Engineer: What is the starting design, and how does it sit on the target?

The target, a rubrerythrin diiron-binding domain-containing protein from Nitrospirota: MLTGKEDIVRAITEALALEKGTREFYQFAASKVKDKSAKDIFSVLRDMEERHMRYLDFLYLAVSEERDLLGYKDFSSSVTATHIESGVSARDAMKLFEEQEIKTAKDALKVAFRIEGQAHGLYMKLAETAADPEVTVIFEEMVAQELKHVEYLKDLEKMVK

The starting minibinder, 63 residues long: NNEDDEDLSPEEVEEILEKFKGKKYEDLSDEEFIMLERALRYIIKNGSIKDVIIVLRRLGIFF

Folding the sequences together gives this model.
């Protein structure tokens, strides 16, 4: 049975892997679209996922016994990401994205809304099924952060009429 | 330059946290990261991961 910090570290690592995969997906998406507005939307979302990765680095640092801050500024660089935060594999997400015609900001918003909505659902499920109350708190924080992404997209949608 | 600060006081932690309000992640120096790390370690040692999360939200560095 894992106790104390081990479950917390595992949860932080899981969230970080999902955020990293999603950052990589948005970078990939930004590189594939020609429309400037669509590219900018994906780039902003990539940067938002980057900030989540930095946030999780600090959570890890807070619970970790590691003292070499300069060597661990980017804990996330050591984490392998295979899935995006919607729960699908990063490879499948990229393959499906290449099959779509993304020509406008509206097209980009549709993709982003689907991913961010599924991310909200995934983190809610992870929080709901966590056995450790401290792990629940971590996933509940991720739910709150993903809702801010949805609010950003809603604000953009108002501007893209 | 006080070298005996391995055990921060609650007042010292609050002083450190106040220095970071309004700062952005990308603008932090290595020295500032070390100070923040020490404050967060104090908080987890005397509380829980929830207390760390509340503090990080309060600072707004990542959001």
């Amino acid at each position: 049975m894992l106790t104390g910090k081990e479950d917390i570290v595992r949860a932080i690592t899981e969230a970080l892997a999902l955020e990293k995969g999603t950052r990589e997906f948005y970078q990939f998406a930004a590189s594939k679209v020609k429309d400037k507005s669509a590219k900018d939307i994906f780039s902003v979302l990539r940067d938002m996922e980057e900030r989540h990765m930095r946030y999780l680095d600090f959570l890890y640092l807070a619970v970790s016994e590691e003292r070499d801050l300069l060597g661990y500024k980017d804990f996330s660089s050591s984490v392998t990401a295979t899935h995006i935060e919607s729960g699908v594999s990063a490879r499948d997400a990229m393959k499906l994205f290449e099959e779509q015609e993304i020509k406008t900001a509206k097209d980009a918003l549709k993709v982003a809304f689907r991913i961010e909505g599924q991310a909200h659902g995934l983190y809610m499920k992870l929080a709901e099924t966590a056995a450790d109350p401290e792990v629940t708190v971590i996933f509940e924080e991720m739910v709150a952060q993903e809702l801010k992404h949805v609010e950003y997209l809603k604000d953009l949608e108002k501007m893209v009429k | 330059n006080n070298e005996d600060d391995e055990d921060l006081s609650p007042e010292e932690v609050e002083e450190i946290l106040e220095k970071f309000k309004g700062k952005k992640y990308e603008d932090l120096s290595d020295e500032e990261f070390i100070m923040l790390e020490r404050a967060l370690r104090y908080i987890i040692k005397n509380g829980s991961i929830k207390d760390v999360i509340i503090v990080l939200r309060r600072l707004g560095i990542f959001f």

Analyst: Structures and outcomes here are all computed, with each change's effect inferred from a predicted interface rather than measured. The binder's second and third helices cover a largely hydrophobic patch that includes target Tyr55, Phe58, Leu59, Ala62, Val63, Val137 and Ile138. Binder Glu26, Asp30 and Arg57 form salt bridges with target Arg51, Lys73 and Glu141, respectively, and the binder's tail lies over target Tyr55.

Engineer: What does R41K do in the second helix?

Analyst: Predicted binding is unchanged. Binder Arg41 hydrogen-bonds to the backbone of target Leu61, Ser64 and Glu66, while lysine only grazes them. Arginine also sits near the like charge of target Arg67, which may offset its bonds.

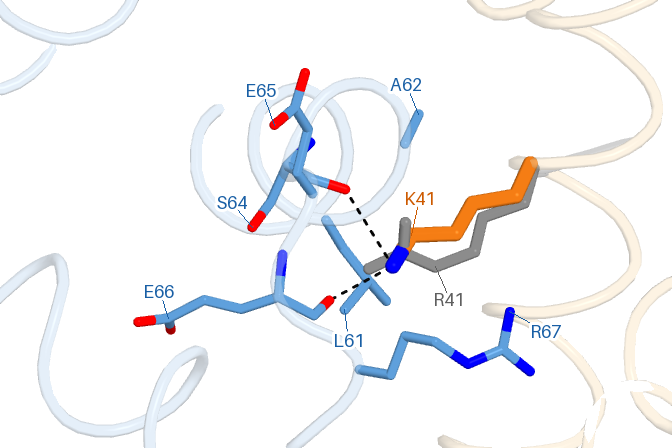
R41K near target Leu61, Ser64 and Glu66, with the old side chain gray, the new one orange and target residues blue. Dashes in these pictures mark polar contacts in a single prediction; only those that persist from model to model count as bonds in the text.

Engineer: And F62L, in the tail?

Analyst: This mutant has lower predicted affinity. Binder Phe62 lies against target Arg54, Tyr55 and Phe58, but leucine reaches only Tyr55, and binder Glu26 loses its salt bridge. Reduced coverage may contribute, despite some new contacts elsewhere.

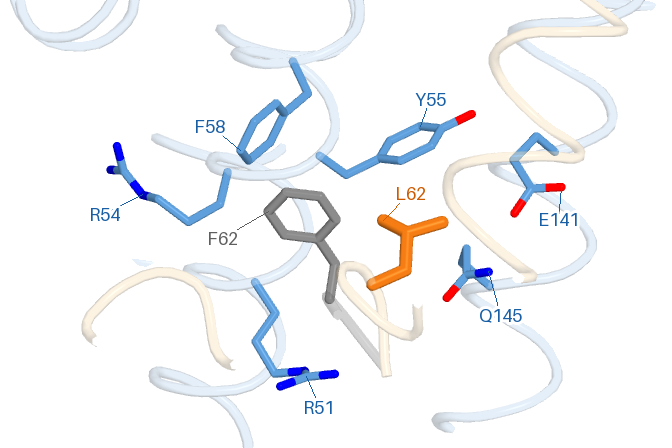
F62L with target Arg54, Tyr55 and Phe58.

Engineer: What about E6W, near the N-terminus?

Analyst: Predicted binding stays level. Neither side chain makes lasting contact with the target, so the large ring has no partner surface to bury.

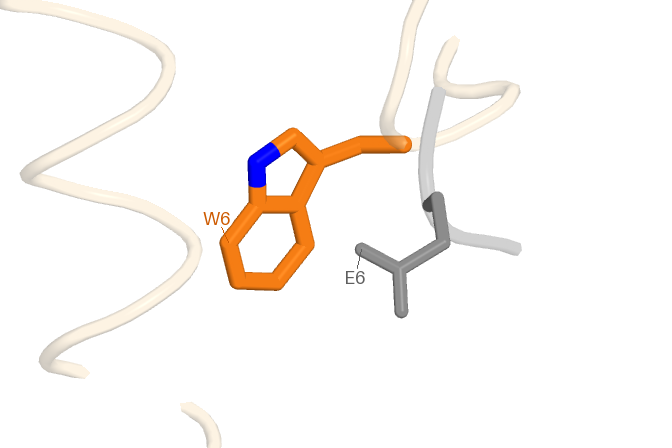
E6W, with the old binder overlaid on the new pose and no target residue close enough to show.

Engineer: How does D30E fare?

Analyst: It makes no real difference to predicted affinity. The longer acid loses the salt bridge from binder Asp30 to target Lys73, suggesting that this pair contributes little.

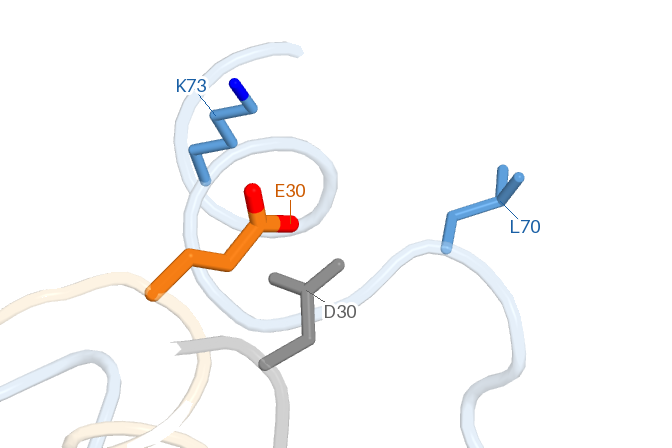
D30E beside target Leu70 and Lys73.

Engineer: What happens with I44F, in the same helix?

Analyst: Predicted binding is improved. Binder Ile44 touches only target Val63, whereas phenylalanine also reaches target Ile8 and Ala62. The broader ring plausibly buries more nonpolar surface. This mutant becomes the template.

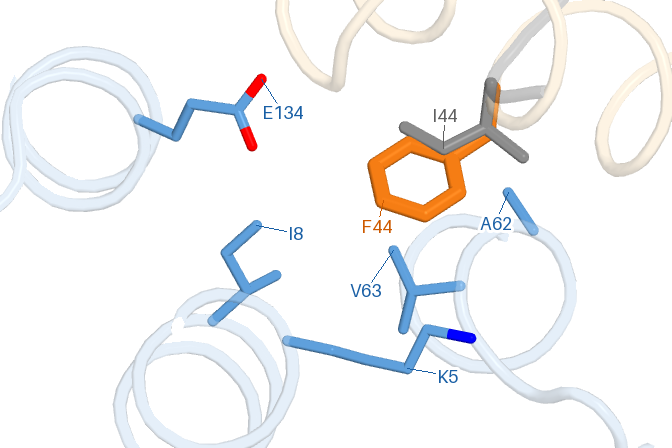
I44F among target Ile8, Ala62 and Val63.

Engineer: And Y25F, E37F and F44Y together?

Analyst: Predicted affinity matches the template's. Binder Phe25 trades target Arg51 for Phe58. Binder Phe37 keeps the glutamate's contact with target Leu61 and adds Phe58, Ala62 and Leu69. Binder Tyr44 holds target Ile8 and Val63 but loses Ala62, and binder Leu40 loses contacts too. Gains and losses may cancel, but the individual effects cannot be separated.

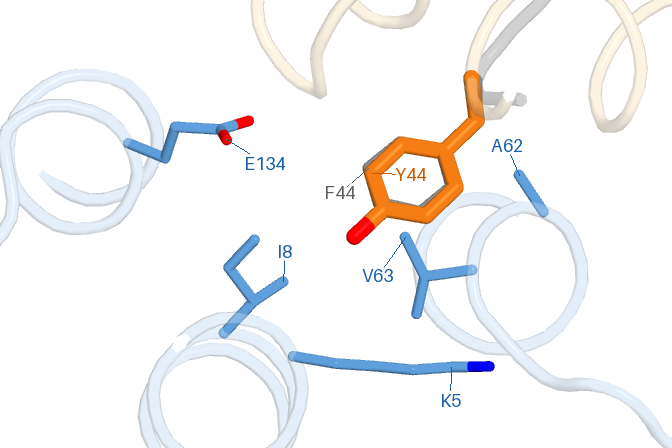
F44Y with target Ile8, Ala62 and Val63.

Engineer: What does I49M do in the third helix?

Analyst: It leaves predicted binding unchanged. Binder Ile49 rests against target Glu134 and Ile138. Methionine meets target Leu59, Val137 and Ile138, with a backbone hydrogen bond to Glu134. Either nonpolar chain appears to serve.

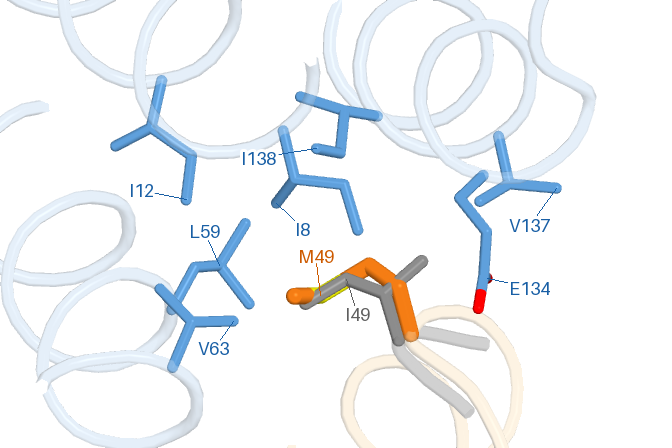
I49M near target Leu59, Glu134, Val137 and Ile138.

Engineer: How about E37A?

Analyst: Predicted affinity is higher, and this becomes the template. Binder Glu37 leans on target Leu61, while alanine touches target Leu69. Binder Asp30 and Ile34 gain contact with target Leu70, and Ile34 with Leu69 too. Removing a charge from among leucines may help the helix settle. Phenylalanine also removed that charge with no net gain, but it is bulkier and came with other substitutions.

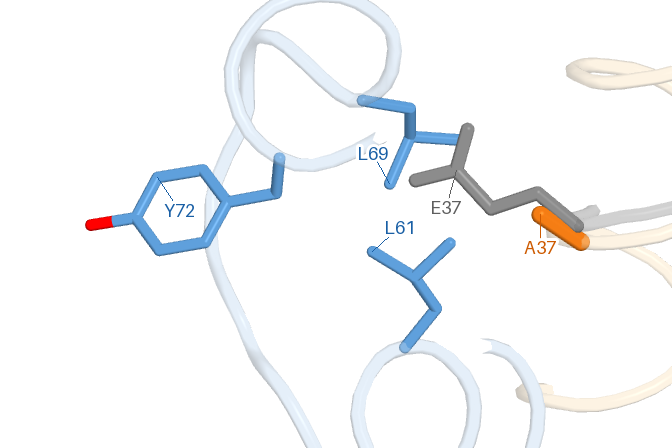
E37A beside target Leu61, Leu69 and Tyr72.

Engineer: What comes of F62I?

Analyst: Predicted binding holds steady. Binder Phe62 contacts target Arg51, Arg54, Tyr55 and Phe58 in this template, and isoleucine retains only Phe58. So the ring seems dispensable. The contacts do not explain why leucine fared worse, though that was on an earlier template.

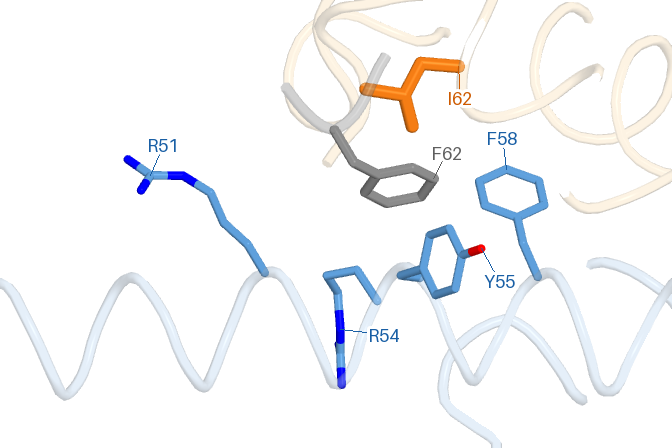
F62I with target Arg51, Arg54, Tyr55 and Phe58.

Engineer: And F44R?

Analyst: The substitution reduces predicted binding. Arginine forms a salt bridge with target Glu134 but gives up the ring's contacts with target Ile8 and Val63. Covering that nonpolar patch appears to be worth more than the charge pair.

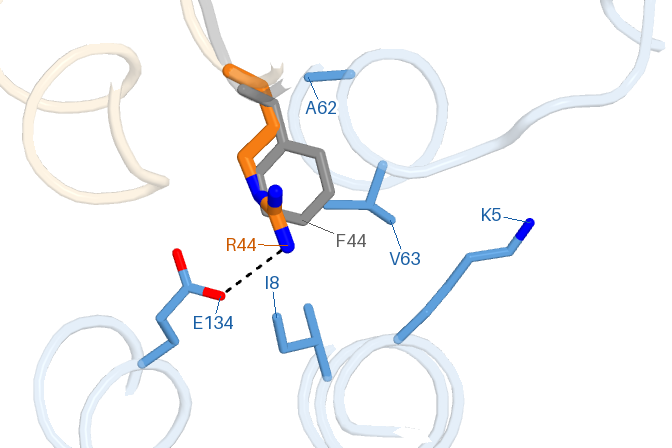
F44R near target Ile8, Val63 and Glu134.

Engineer: What is the effect of L36R, in the second helix?

Analyst: Predicted affinity is lower. Both side chains touch target Phe58, but arginine brings a charge to a hydrophobic contact, where shedding its water is probably costly. Binder Phe63 also loses touch with target Tyr55.

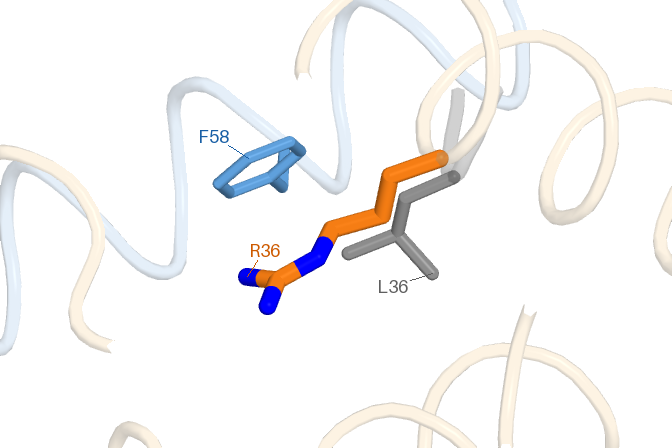
L36R beside target Phe58.

Engineer: What about N1D?

Analyst: No change emerges in predicted binding. Binder Asn1 only brushes target Arg67, and aspartate forms no stable contact despite its complementary charge.

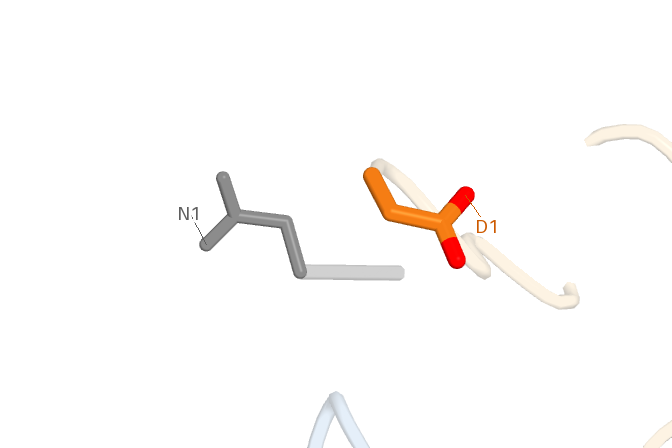
N1D, with the old binder overlaid on the new pose and no target residue near enough to draw.

Engineer: And S48N, in the loop before the third helix?

Analyst: Predicted affinity is about the same. Both small polar side chains sit at the fringe of target Glu134, and neither engages it firmly.

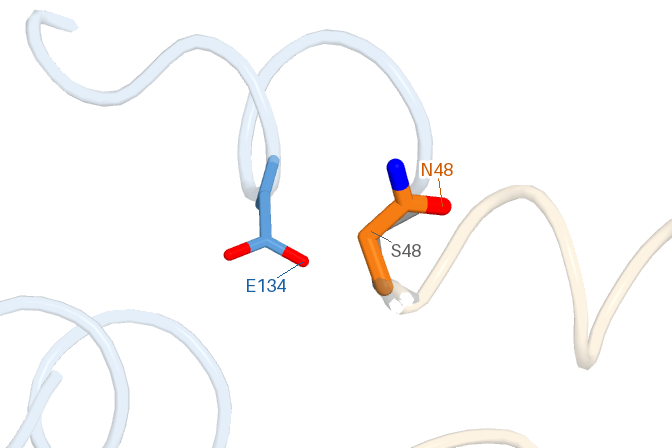
S48N near target Glu134.

Engineer: How do F44W, I49Y and F62W fare together?

Analyst: Predicted binding is sharply reduced. Binder Trp44 keeps target Ile8 and Val63, adds Lys5 and hydrogen-bonds to Glu134. Binder Tyr49 extends to target Ile8, Ile12, Leu59 and Ala62, bonding to the Leu59 backbone. Binder Trp62 keeps target Tyr55 and Phe58 but loses Arg51 and Arg54. Two enlarged rings beside target Ile8 may crowd the site despite their added contacts, though no single substitution can be blamed.

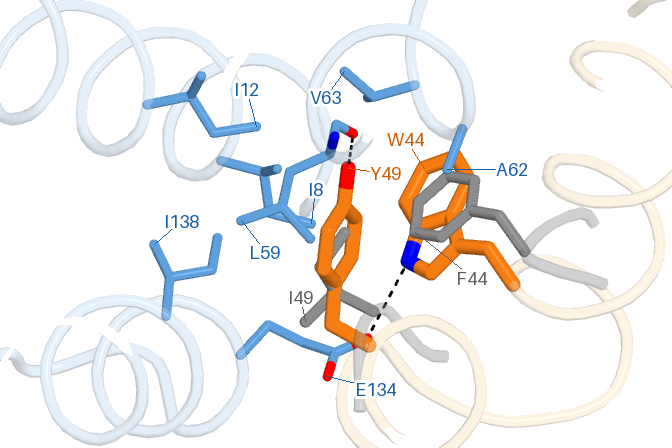
I49Y and F44W among target Ile8, Ile12, Leu59, Val63 and Glu134.

Engineer: What about R41F, I53F and L56M?

Analyst: This mutant's predicted affinity is far lower. Binder Phe41 touches target Ala62 and Val63 but cannot make arginine's hydrogen bonds. Binder Phe53 adds target Tyr55, Leu59 and Ile138 to Val137 and Glu141, while binder Met56 adds target Phe58 to Tyr55. The second helix loses contact with target Leu70 and Lys73, so the new side chains may displace it. Lysine's result at position 41 cautions against blaming the lost bonds alone.

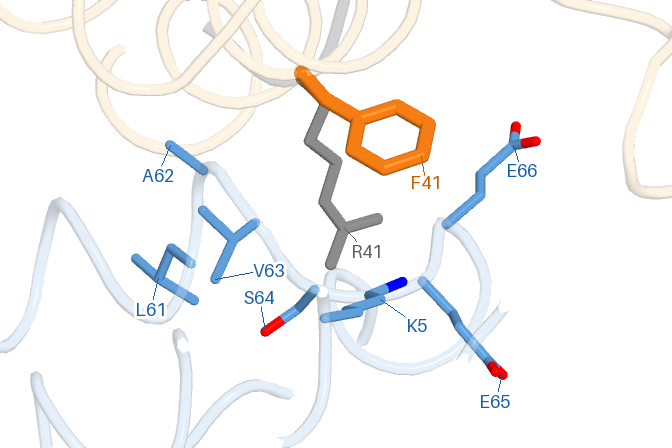
R41F near target Leu61, Ala62, Val63, Ser64 and Glu66.

Engineer: And R41H by itself?

Analyst: Predicted binding is unchanged. Histidine hydrogen-bonds to the backbone of target Ala62 and Ser64, replacing arginine's bonds to Leu61, Ser64 and Glu66. This position seems to accept several polar side chains.

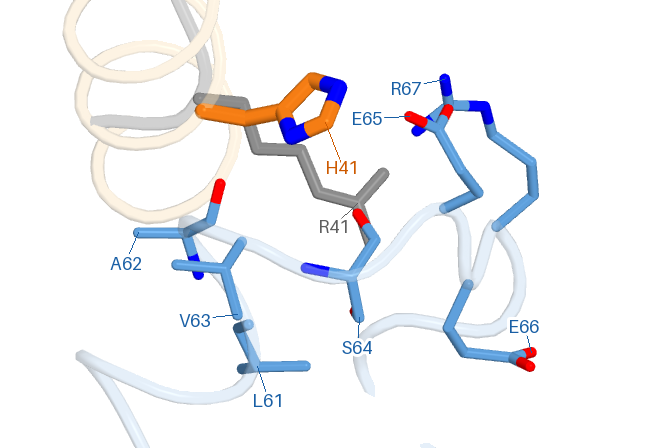
R41H beside target Ala62, Ser64 and Glu66.

Engineer: What does F63Y do at the C-terminus?

Analyst: It has no clear effect on predicted affinity. Binder Phe63 lies against target Tyr55 and Gln145, while tyrosine moves to target Lys148. The original ring contacts appear replaceable.

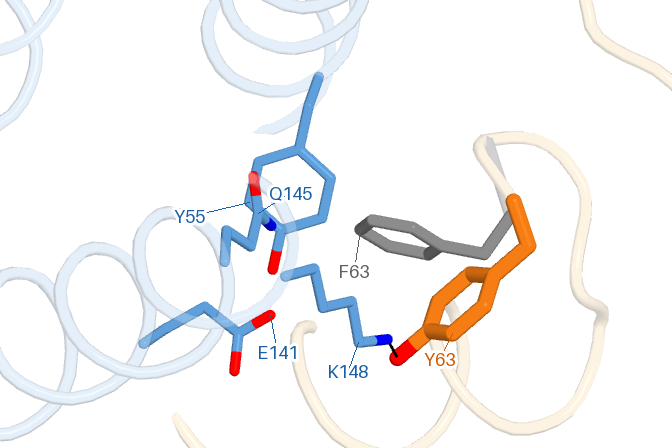
F63Y with target Tyr55, Gln145 and Lys148.

Engineer: And E3Y, F62I and F63Q together?

Analyst: Predicted binding is improved, making this the template. Binder position 3 has no lasting target contact before or after. Binder Ile62 keeps target Tyr55, leaves Arg51, Arg54 and Phe58, and reaches Glu141. Binder Gln63 exchanges target Tyr55 and Gln145 for Lys148, and binder Glu26 gains a salt bridge with target Arg54. The tail may fit better without its two rings. F62I alone was neutral, so the gain seems to need at least one of the other substitutions, but neither is isolated.

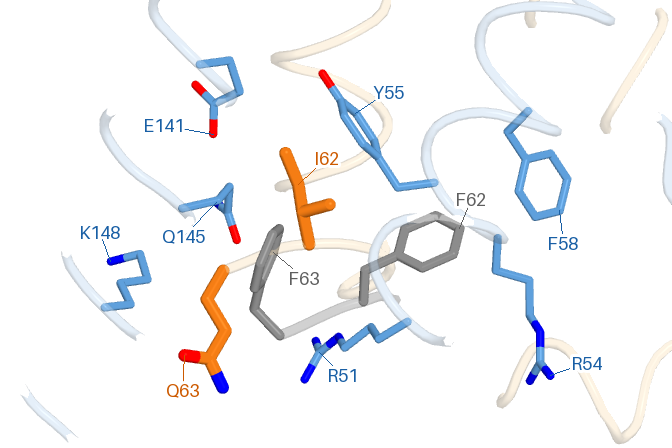
F62I and F63Q near target Tyr55, Phe58, Glu141 and Lys148.

Engineer: What about K50R, in the third helix?

Analyst: Predicted affinity stays where it is. Both long basic side chains rest on target Val137. Binder Glu26 loses its salt bridge to target Arg54 without evident cost, so that pair probably does not explain the previous gain.

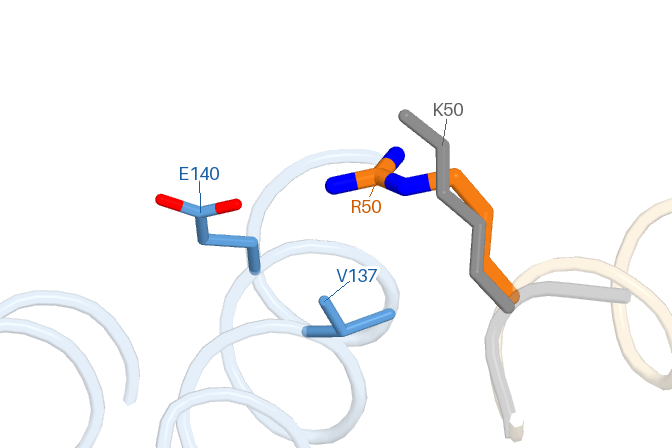
K50R beside target Val137 and Glu140.

Engineer: Which design is best overall?

Analyst: The template carrying E3Y, E37A, I44F, F62I and F63Q. Its predicted binding is greatly improved over the start, and its interface is modelled with confidence.

Its sequence: NNYDDEDLSPEEVEEILEKFKGKKYEDLSDEEFIMLARALRYIFKNGSIKDVIIVLRRLGIIQ

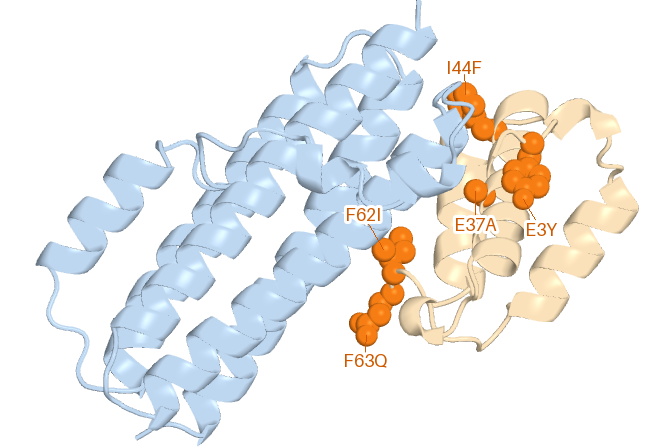
The final complex, with the target pale blue, the binder pale orange and side chains that differ from the start as orange spheres.

Engineer: So what does this target want from a binder?

Analyst: The predictions favor well-fitted nonpolar coverage. Binder Phe33, Leu36 and Leu40 gather around target Phe58, and binder Ile49, Val52, Ile53 and Leu56 cover the surface around target Tyr55, Leu59 and Ile138, though most of these were never varied alone. The clearest preferences are phenylalanine at binder position 44, over target Ile8 and Val63, and alanine at 37, beside target Leu69.

Binder position 41 accepts arginine, lysine or histidine near the target's backbone, and 49 accepts isoleucine or methionine. In the tail, isoleucine at 62 with glutamine at 63 is favored as part of a combination. The single substitutions near the N-terminus matter little, as do the salt bridges from binder positions 26 and 30.

The predictions argue against arginine at binder position 36 or 44, leucine at 62, and adding several bulky side chains to the central interface at once, even when they make more contacts.